Shaping a minibinder against a plasmid stabilization system protein

A tryptophan on a helix of the target marks one side of this binding site, which runs from there across several loops and strands. The target is a plasmid stabilization system protein from Gammaproteobacteria, and the binder is a helical minibinder of 83 residues. All structures and binding changes described here are computed predictions, not experimental observations.

Target sequence: MISLSIHPEASIEIKTAYHWYQRQVTGLGDDFLLELRTAHQAITIAPEACPKFSQNCRRFLLSKFPFSVIYENNENTVFIIAIMHNSRKPKYWSERH

Starting binder: MSEYEEIAEIIDEKVADLLVEIIEMAEEGGTRGEAKQAVGDTMREITREIDSIDDYSDWYAELWDRRDNAQIEFYRIIERLFQ

Backbone model:
């Protein structure tokens, strides 16, 4: 059984993105959250399927929004480190643990 | 032509094709859900093109912003044209 947890800063990134999209068009943020939930589910099903992004992290690239889920996989645990907008330079999350 | 220019051109072509598709869909009585699916499919194609780039430069970030802005604009168009 694989457990999933999320870094507080990644939770903030989700909320920030959701509110920004909803301010642009009502419903757009809801669609973002739906794809994100699907991505989290896929990660827990096959945590080693996504390519490594750095030595300790993997990246799940969203298809319909320009974001990536950055996560670590340890045996029975998936830890979501960041919800990264793809325009950002990688590793800004390097001090998250 | 540079890799940036090639991908930007592909994005612009896909956006133009999508606009025509959305307008035709609205004229033919299509649904908001169908229009959003077409936007999503195009965004997936664009994501594949940008993600193929092996370099994190300022113009790489601009391509992701171009994609994000296009999605927002299409959602606004759908709000105006569909029930």
């Amino acid at each position: 059984m694989i457990s999933l947890s999320i870094h507080p800063e990644a939770s903030i990134e989700i909320k920030t993105a959701y509110h920004w999209y909803q301010r642009q068009v009502t419903g757009l943020g809801d669609d973002f959250l739906l794809e994100l939930r699907t991505a989290h589910q896929a990660i827990t099903i096959a945590p080693e399927a996504c390519p490594k992004f750095s030595q300790n992290c993997r990246r799940f690239l969203l298809s319909k929004f320009p974001f990536s889920v950055i996560y670590e996989n340890n045996e029975n645990t998936v830890f979501i480190i960041a919800i990264m907008h793809n325009s950002r330079k990688p590793k800004y999350w390097s001090e998250r643990h | 032509m540079s890799e940036y220019e090639e991908i930007a051109e592909i994005i612009d072509e896909k956006v133009a094709d999508l606009l025509v598709e959305i307008i035709e869909m609205a004229e033919e009585g299509g649904t908001r859900g169908e229009a959003k699916q077409a936007v999503g499919d195009t965004m997936r194609e664009i994501t594949r093109e940008i993600d193929s780039i092996d370099d994190y430069s300022d113009w790489y970030a601009e391509l992701w912003d171009r994609r994000d802005n296009a999605q927002i604009e299409f959602y606004r168009i759908i709000e105006r044209l569909f029930q």

The binder meets the target mainly through its second and third helices. Each design is made from the best one so far, called the parent, and compared with it.

The first mutation is R76K. Arg76, on the binder's third helix, hydrogen bonds to target Gln24 and rests against Val25. The change is predicted to impair binding severely, and the model finds no reliable placement for the binder. Lysine keeps the charge, so arginine's reach and broad hydrogen-bonding tip may be what matter.

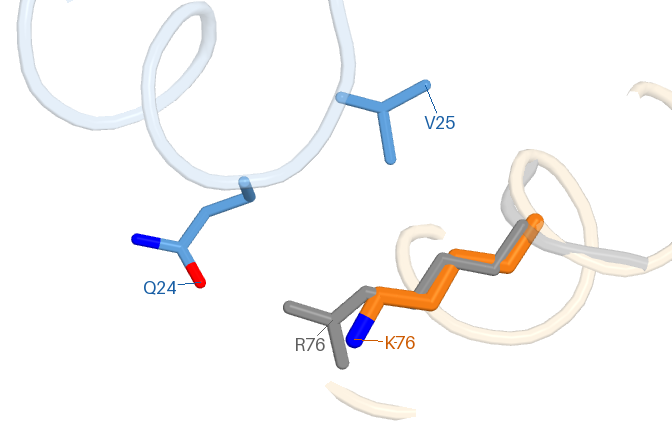
R76K near target Gln24 and Val25, with the old side chain gray, the new one orange and target residues blue. Only one of the repeated predictions is pictured each time, with dashes for its possible hydrogen bonds; the text goes by what most predictions agree on, which may be fewer bonds.

Y56F removes the hydroxyl from Tyr56, a binder loop residue lying against target Pro90. Predicted affinity is lower, and the binding arrangement becomes uncertain. The hydroxyl has no identified bond to the target, so the contacts do not explain the loss.

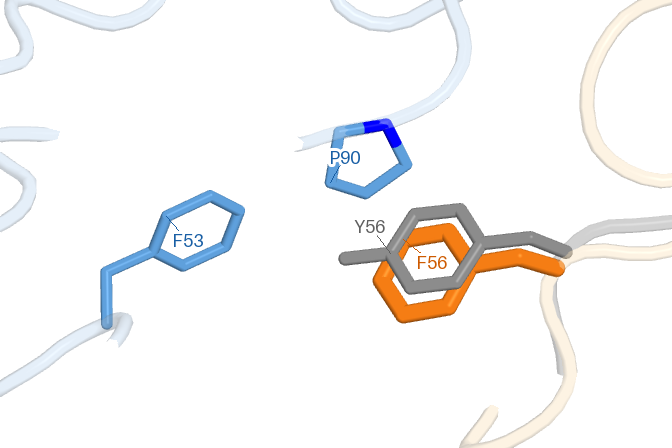
Y56F with target Phe53 and Pro90.

I72L alters a third-helix residue that nestles against target Trp20 and Gln24. This design is predicted to bind far more weakly, with no dependable model of the complex. Leucine is just as large but branches farther from the backbone, suggesting that this patch selects for shape as well as hydrophobicity.

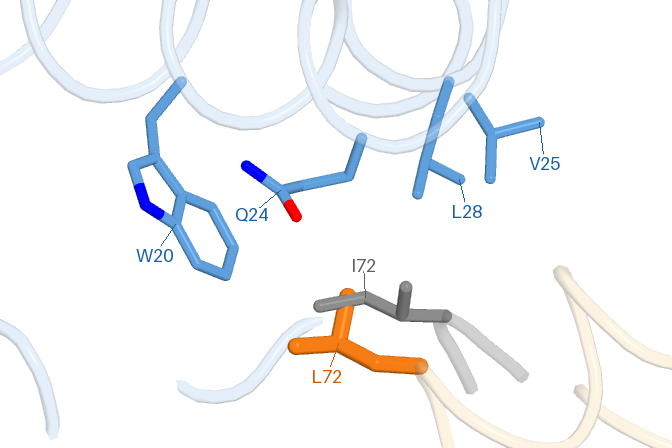
I72L with target Trp20, Gln24, Val25 and Leu28.

R76Y puts an aromatic ring in place of the arginine touching target Gln24 and Val25. Predicted affinity is much lower, and the binder's position is unresolved. A rigid ring probably cannot copy the way arginine lies along the valine while reaching the glutamine.

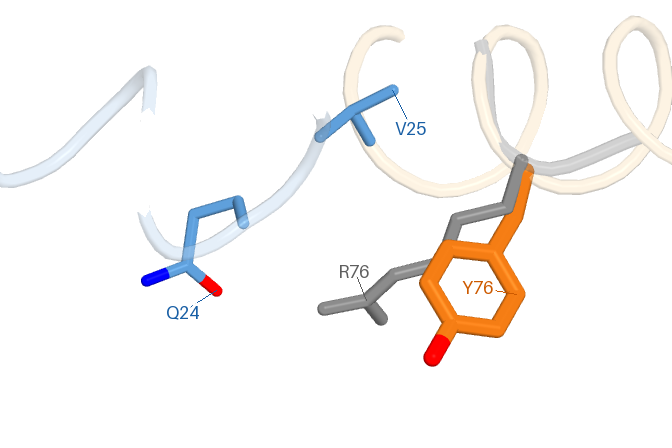
R76Y, laid onto the parent's pose, with target Gln24 and Val25.

A61D adds a carboxylate where Ala61, on the binder's third helix, sits against target Ser87. It is predicted to impair binding greatly, and no trustworthy arrangement emerges. Either the added size or the charge could be responsible.

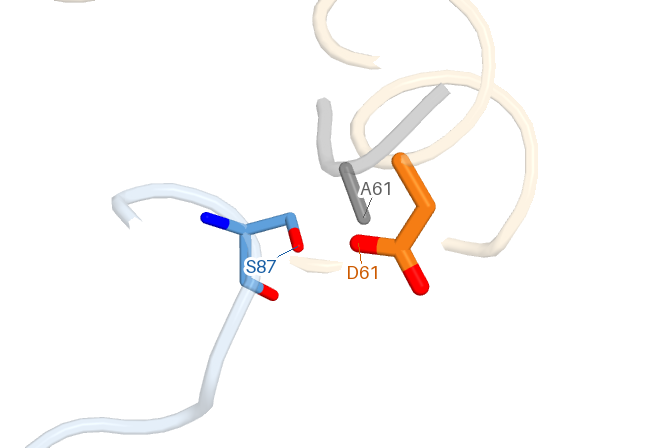
A61D beside target Ser87.

A61L offers target Ser87 a large nonpolar neighbor in place of the same alanine. The design is predicted to bind much more weakly and cannot be placed with confidence. Since leucine is uncharged, crowding becomes the likelier explanation.

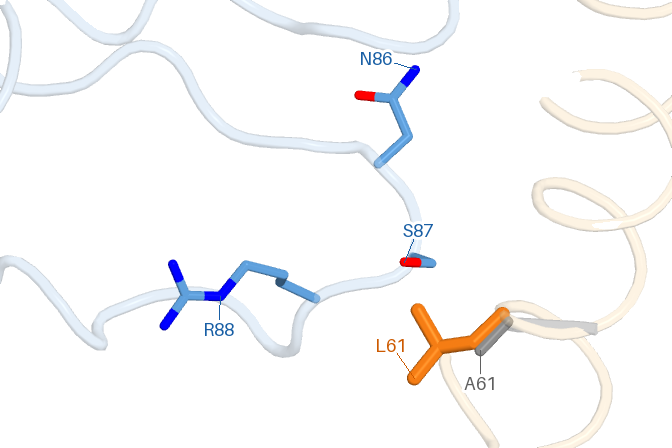
A61L, laid onto the parent's pose, with target Asn86, Ser87 and Arg88.

A61H exchanges that methyl group beside target Ser87 for a polar ring. Predicted affinity is far lower, again without a reliable complex. Acidic, aliphatic and aromatic replacements all exceed alanine in size, which points to a shortage of room.

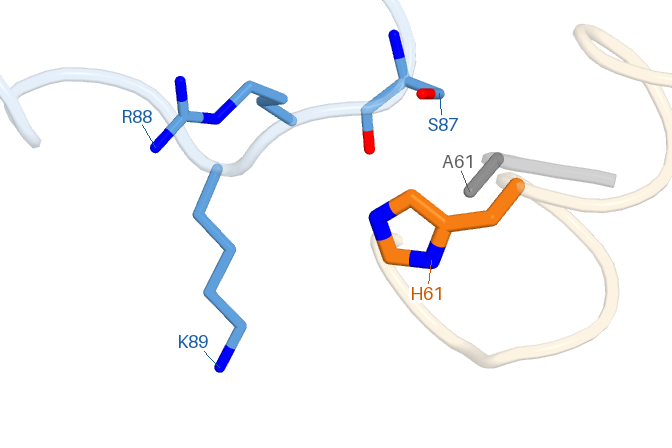
A61H with target Ser87, Arg88 and Lys89.

Y56D replaces the binder's tyrosine on target Pro90 with a short acid. This is predicted to impair binding strongly, leaving the docking uncertain. Aromatic rings stack well on proline, which may be why losing the ring costs more than losing the hydroxyl alone.

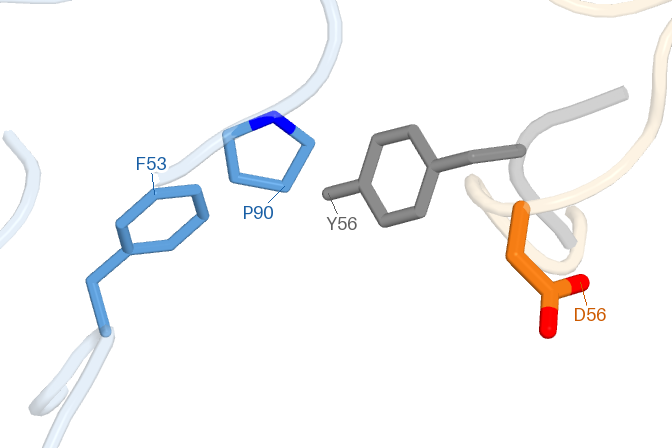
Y56D, laid onto the parent's pose, with target Phe53 and Pro90.

D65L changes a third-helix aspartate that only grazes target His85 and Ser87. The design is predicted to bind more tightly and becomes the parent. Leu65 settles against Ser87, although binder Gln71 loses touch with target Leu28. A nonpolar contact probably serves better here than a charge with no firm partner, and leucine also favors helix formation.

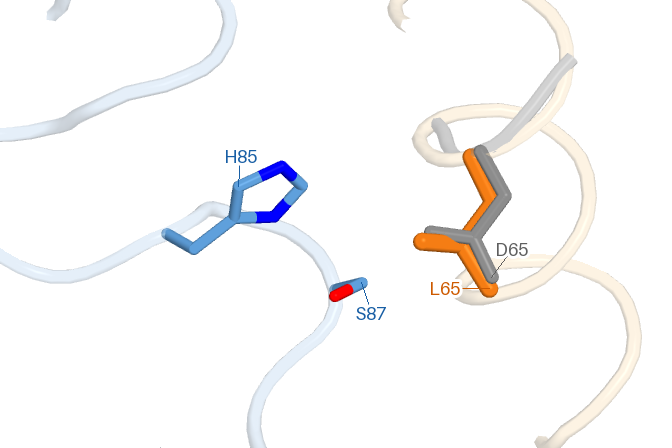
D65L with target His85 and Ser87.

D68E lengthens binder Asp68, which hydrogen bonds to target Tyr21 and His85 and lies against Tyr21 and Pro66. Predicted affinity is much lower. The binder shifts to a different placement, in which Glu68 makes no consistent contact with the target. The hydrogen bonds seem to require aspartate's exact length.

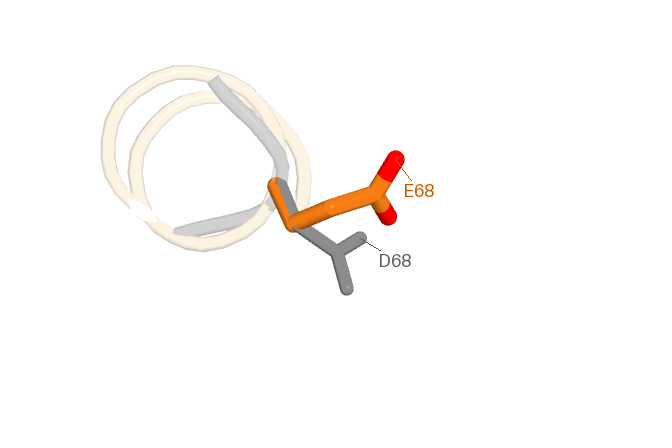
D68E, with the parent laid onto the new pose and no target residue near enough to draw.

D51E makes the same extension on the second helix, where Asp51 forms a salt bridge with target Arg59 and touches Leu61. It is predicted to impair binding. Glu51 keeps both interactions, so the contacts offer no explanation, though a more flexible side chain may cost more to hold in place.

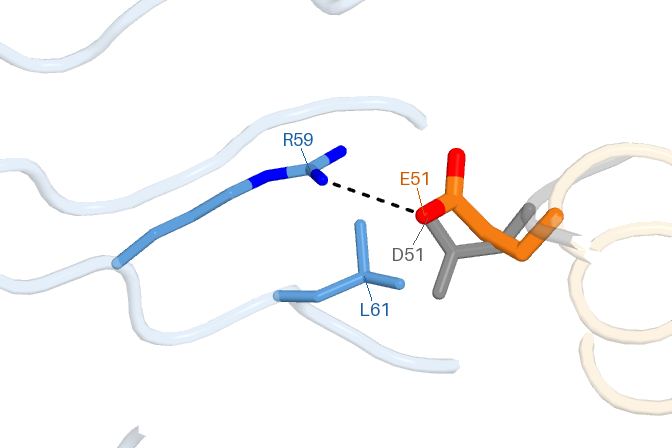
D51E with target Arg59 and Leu61.

V15S alters a valine on the binder's first helix that has no lasting contact with the target. It is predicted to improve binding and is carried forward alongside D65L. Ser15 also stays clear of the target, so any benefit is presumably indirect, perhaps through the way the binder's helices fit together.

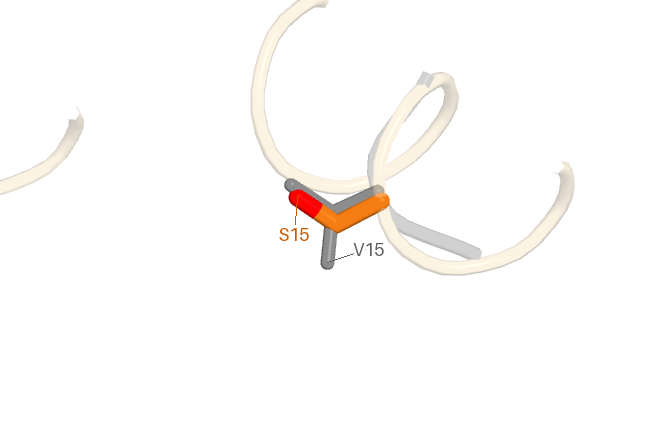
V15S, with no target residue near enough to draw.

R76Q substitutes a neutral amide for the arginine that meets target Gln24 and Val25. The design is predicted to bind far more weakly, and its placement is unreliable. Glutamine can hydrogen bond but is shorter. Together with lysine and tyrosine, it suggests that neither charge, bulk nor polarity alone replaces arginine.

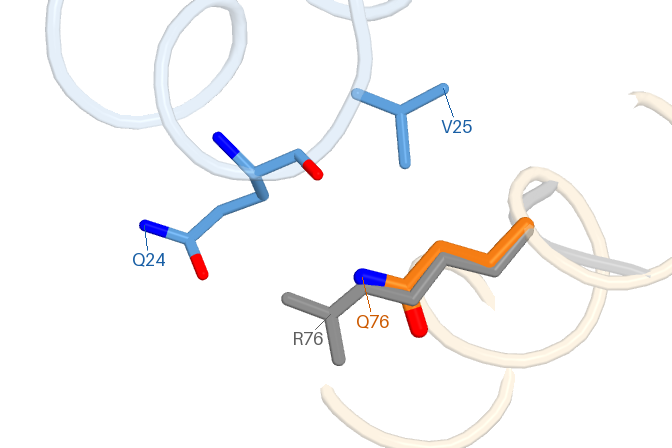
R76Q, laid onto the parent's pose, with target Gln24 and Val25.

A61D returns, again replacing the alanine against target Ser87, now in a parent carrying D65L and V15S. Predicted affinity is much lower. Asp61 touches Ser87, but binder Leu65 no longer does. Binder Asp68 trades its packing on target Tyr21 for Trp20, and binder Tyr75 stops packing against target Asp31. A larger residue at position 61 appears to nudge the whole helix out of its seat.

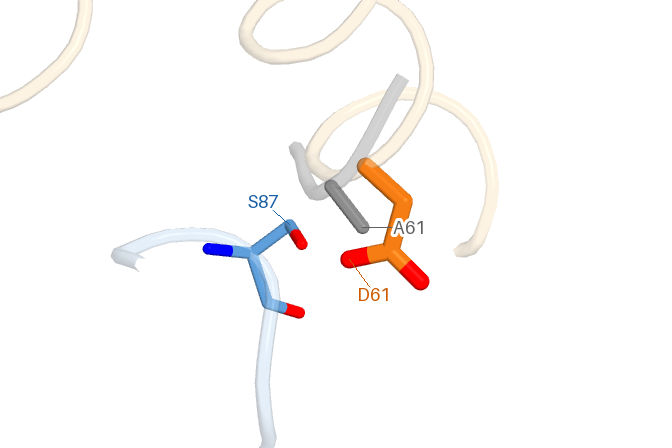
A61D beside target Ser87.

Y75N shrinks binder Tyr75, which covers target Val25, Leu28 and Asp31 and hydrogen bonds to that aspartate. It is predicted to impair binding heavily, and no convincing complex results. Asparagine is probably too short and polar to cover the hydrophobic pair and still reach the acid.

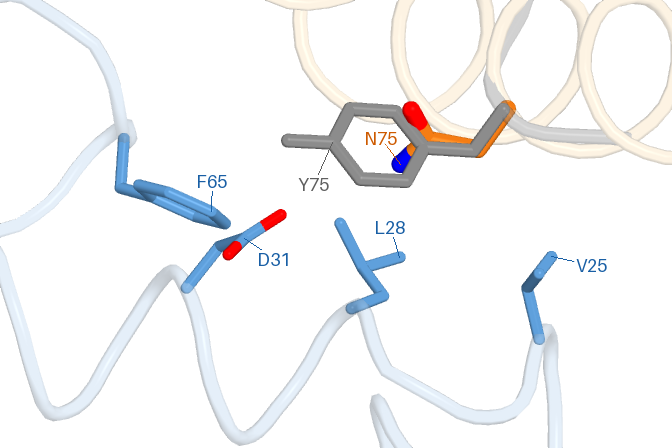
Y75N, laid onto the parent's pose, with target Val25, Leu28, Asp31 and Phe65.

R67M replaces a third-helix arginine that hydrogen bonds to the backbone of target Ser63 and lies on Phe65 and Pro66. The design is predicted to bind more tightly, and the mutation is kept. Met67 gives up the hydrogen bond but retains the packing. Binder Thr47 now also presses on target Ser63, and binder Gln71 regains target Leu28. Methionine likely suits this hydrophobic patch by supplying a flexible chain without a charge to bury.

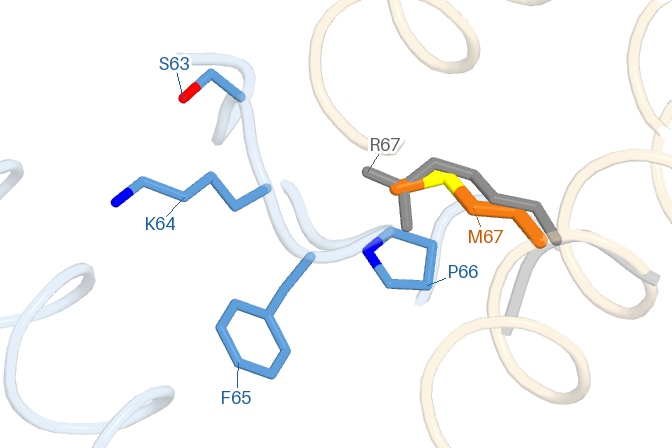
R67M with target Ser63, Lys64, Phe65 and Pro66.

The best design overall carries V15S/D65L/R67M. Its predicted affinity is much higher than that of the starting binder, and its interface is modelled with confidence.

Final binder: MSEYEEIAEIIDEKSADLLVEIIEMAEEGGTRGEAKQAVGDTMREITREIDSIDDYSDWYAELWLRMDNAQIEFYRIIERLFQ

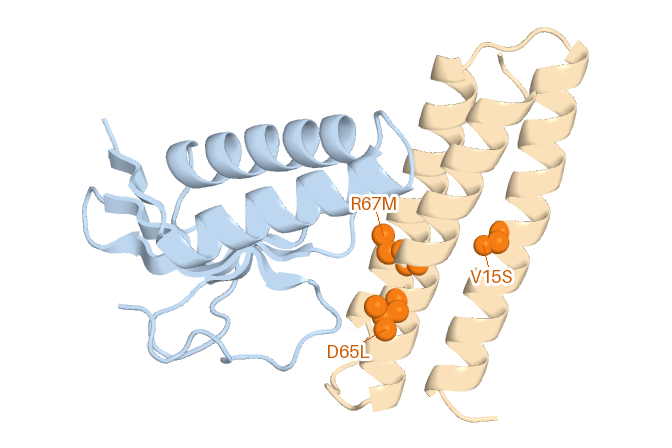
The final complex, with the target pale blue, the binder pale orange and the mutated side chains as orange spheres.

The predictions favor a binder whose third helix fits this target closely. On the target's helical side, they call for isoleucine at binder position 72 against Trp20, tyrosine at 75 across Val25, Leu28 and Asp31, and arginine at 76 for Gln24. Position 68 needs a short acid to meet target Tyr21 and His85. Along the target's loops, they favor methionine at 67 on Phe65 and Pro66, leucine at 65 and a small alanine at 61 beside Ser87, and tyrosine at 56 on Pro90. Aspartate is preferred at binder position 51, opposite target Arg59, and serine over valine at 15, away from the interface. Binder Lys36, Met43, Arg44, Thr47, Trp64 and Gln71 also contact the target, but their preferences are untested.

The predictions argue against adding bulk at position 61, removing the rings at 56 and 75, and lengthening the acids at 51 and 68. Even conservative swaps at 56, 72 and 76 are disfavored. At the interface, the predicted gains come from replacing charged residues that lack a salt bridge, at 65 and 67, with nonpolar ones that pack against the target.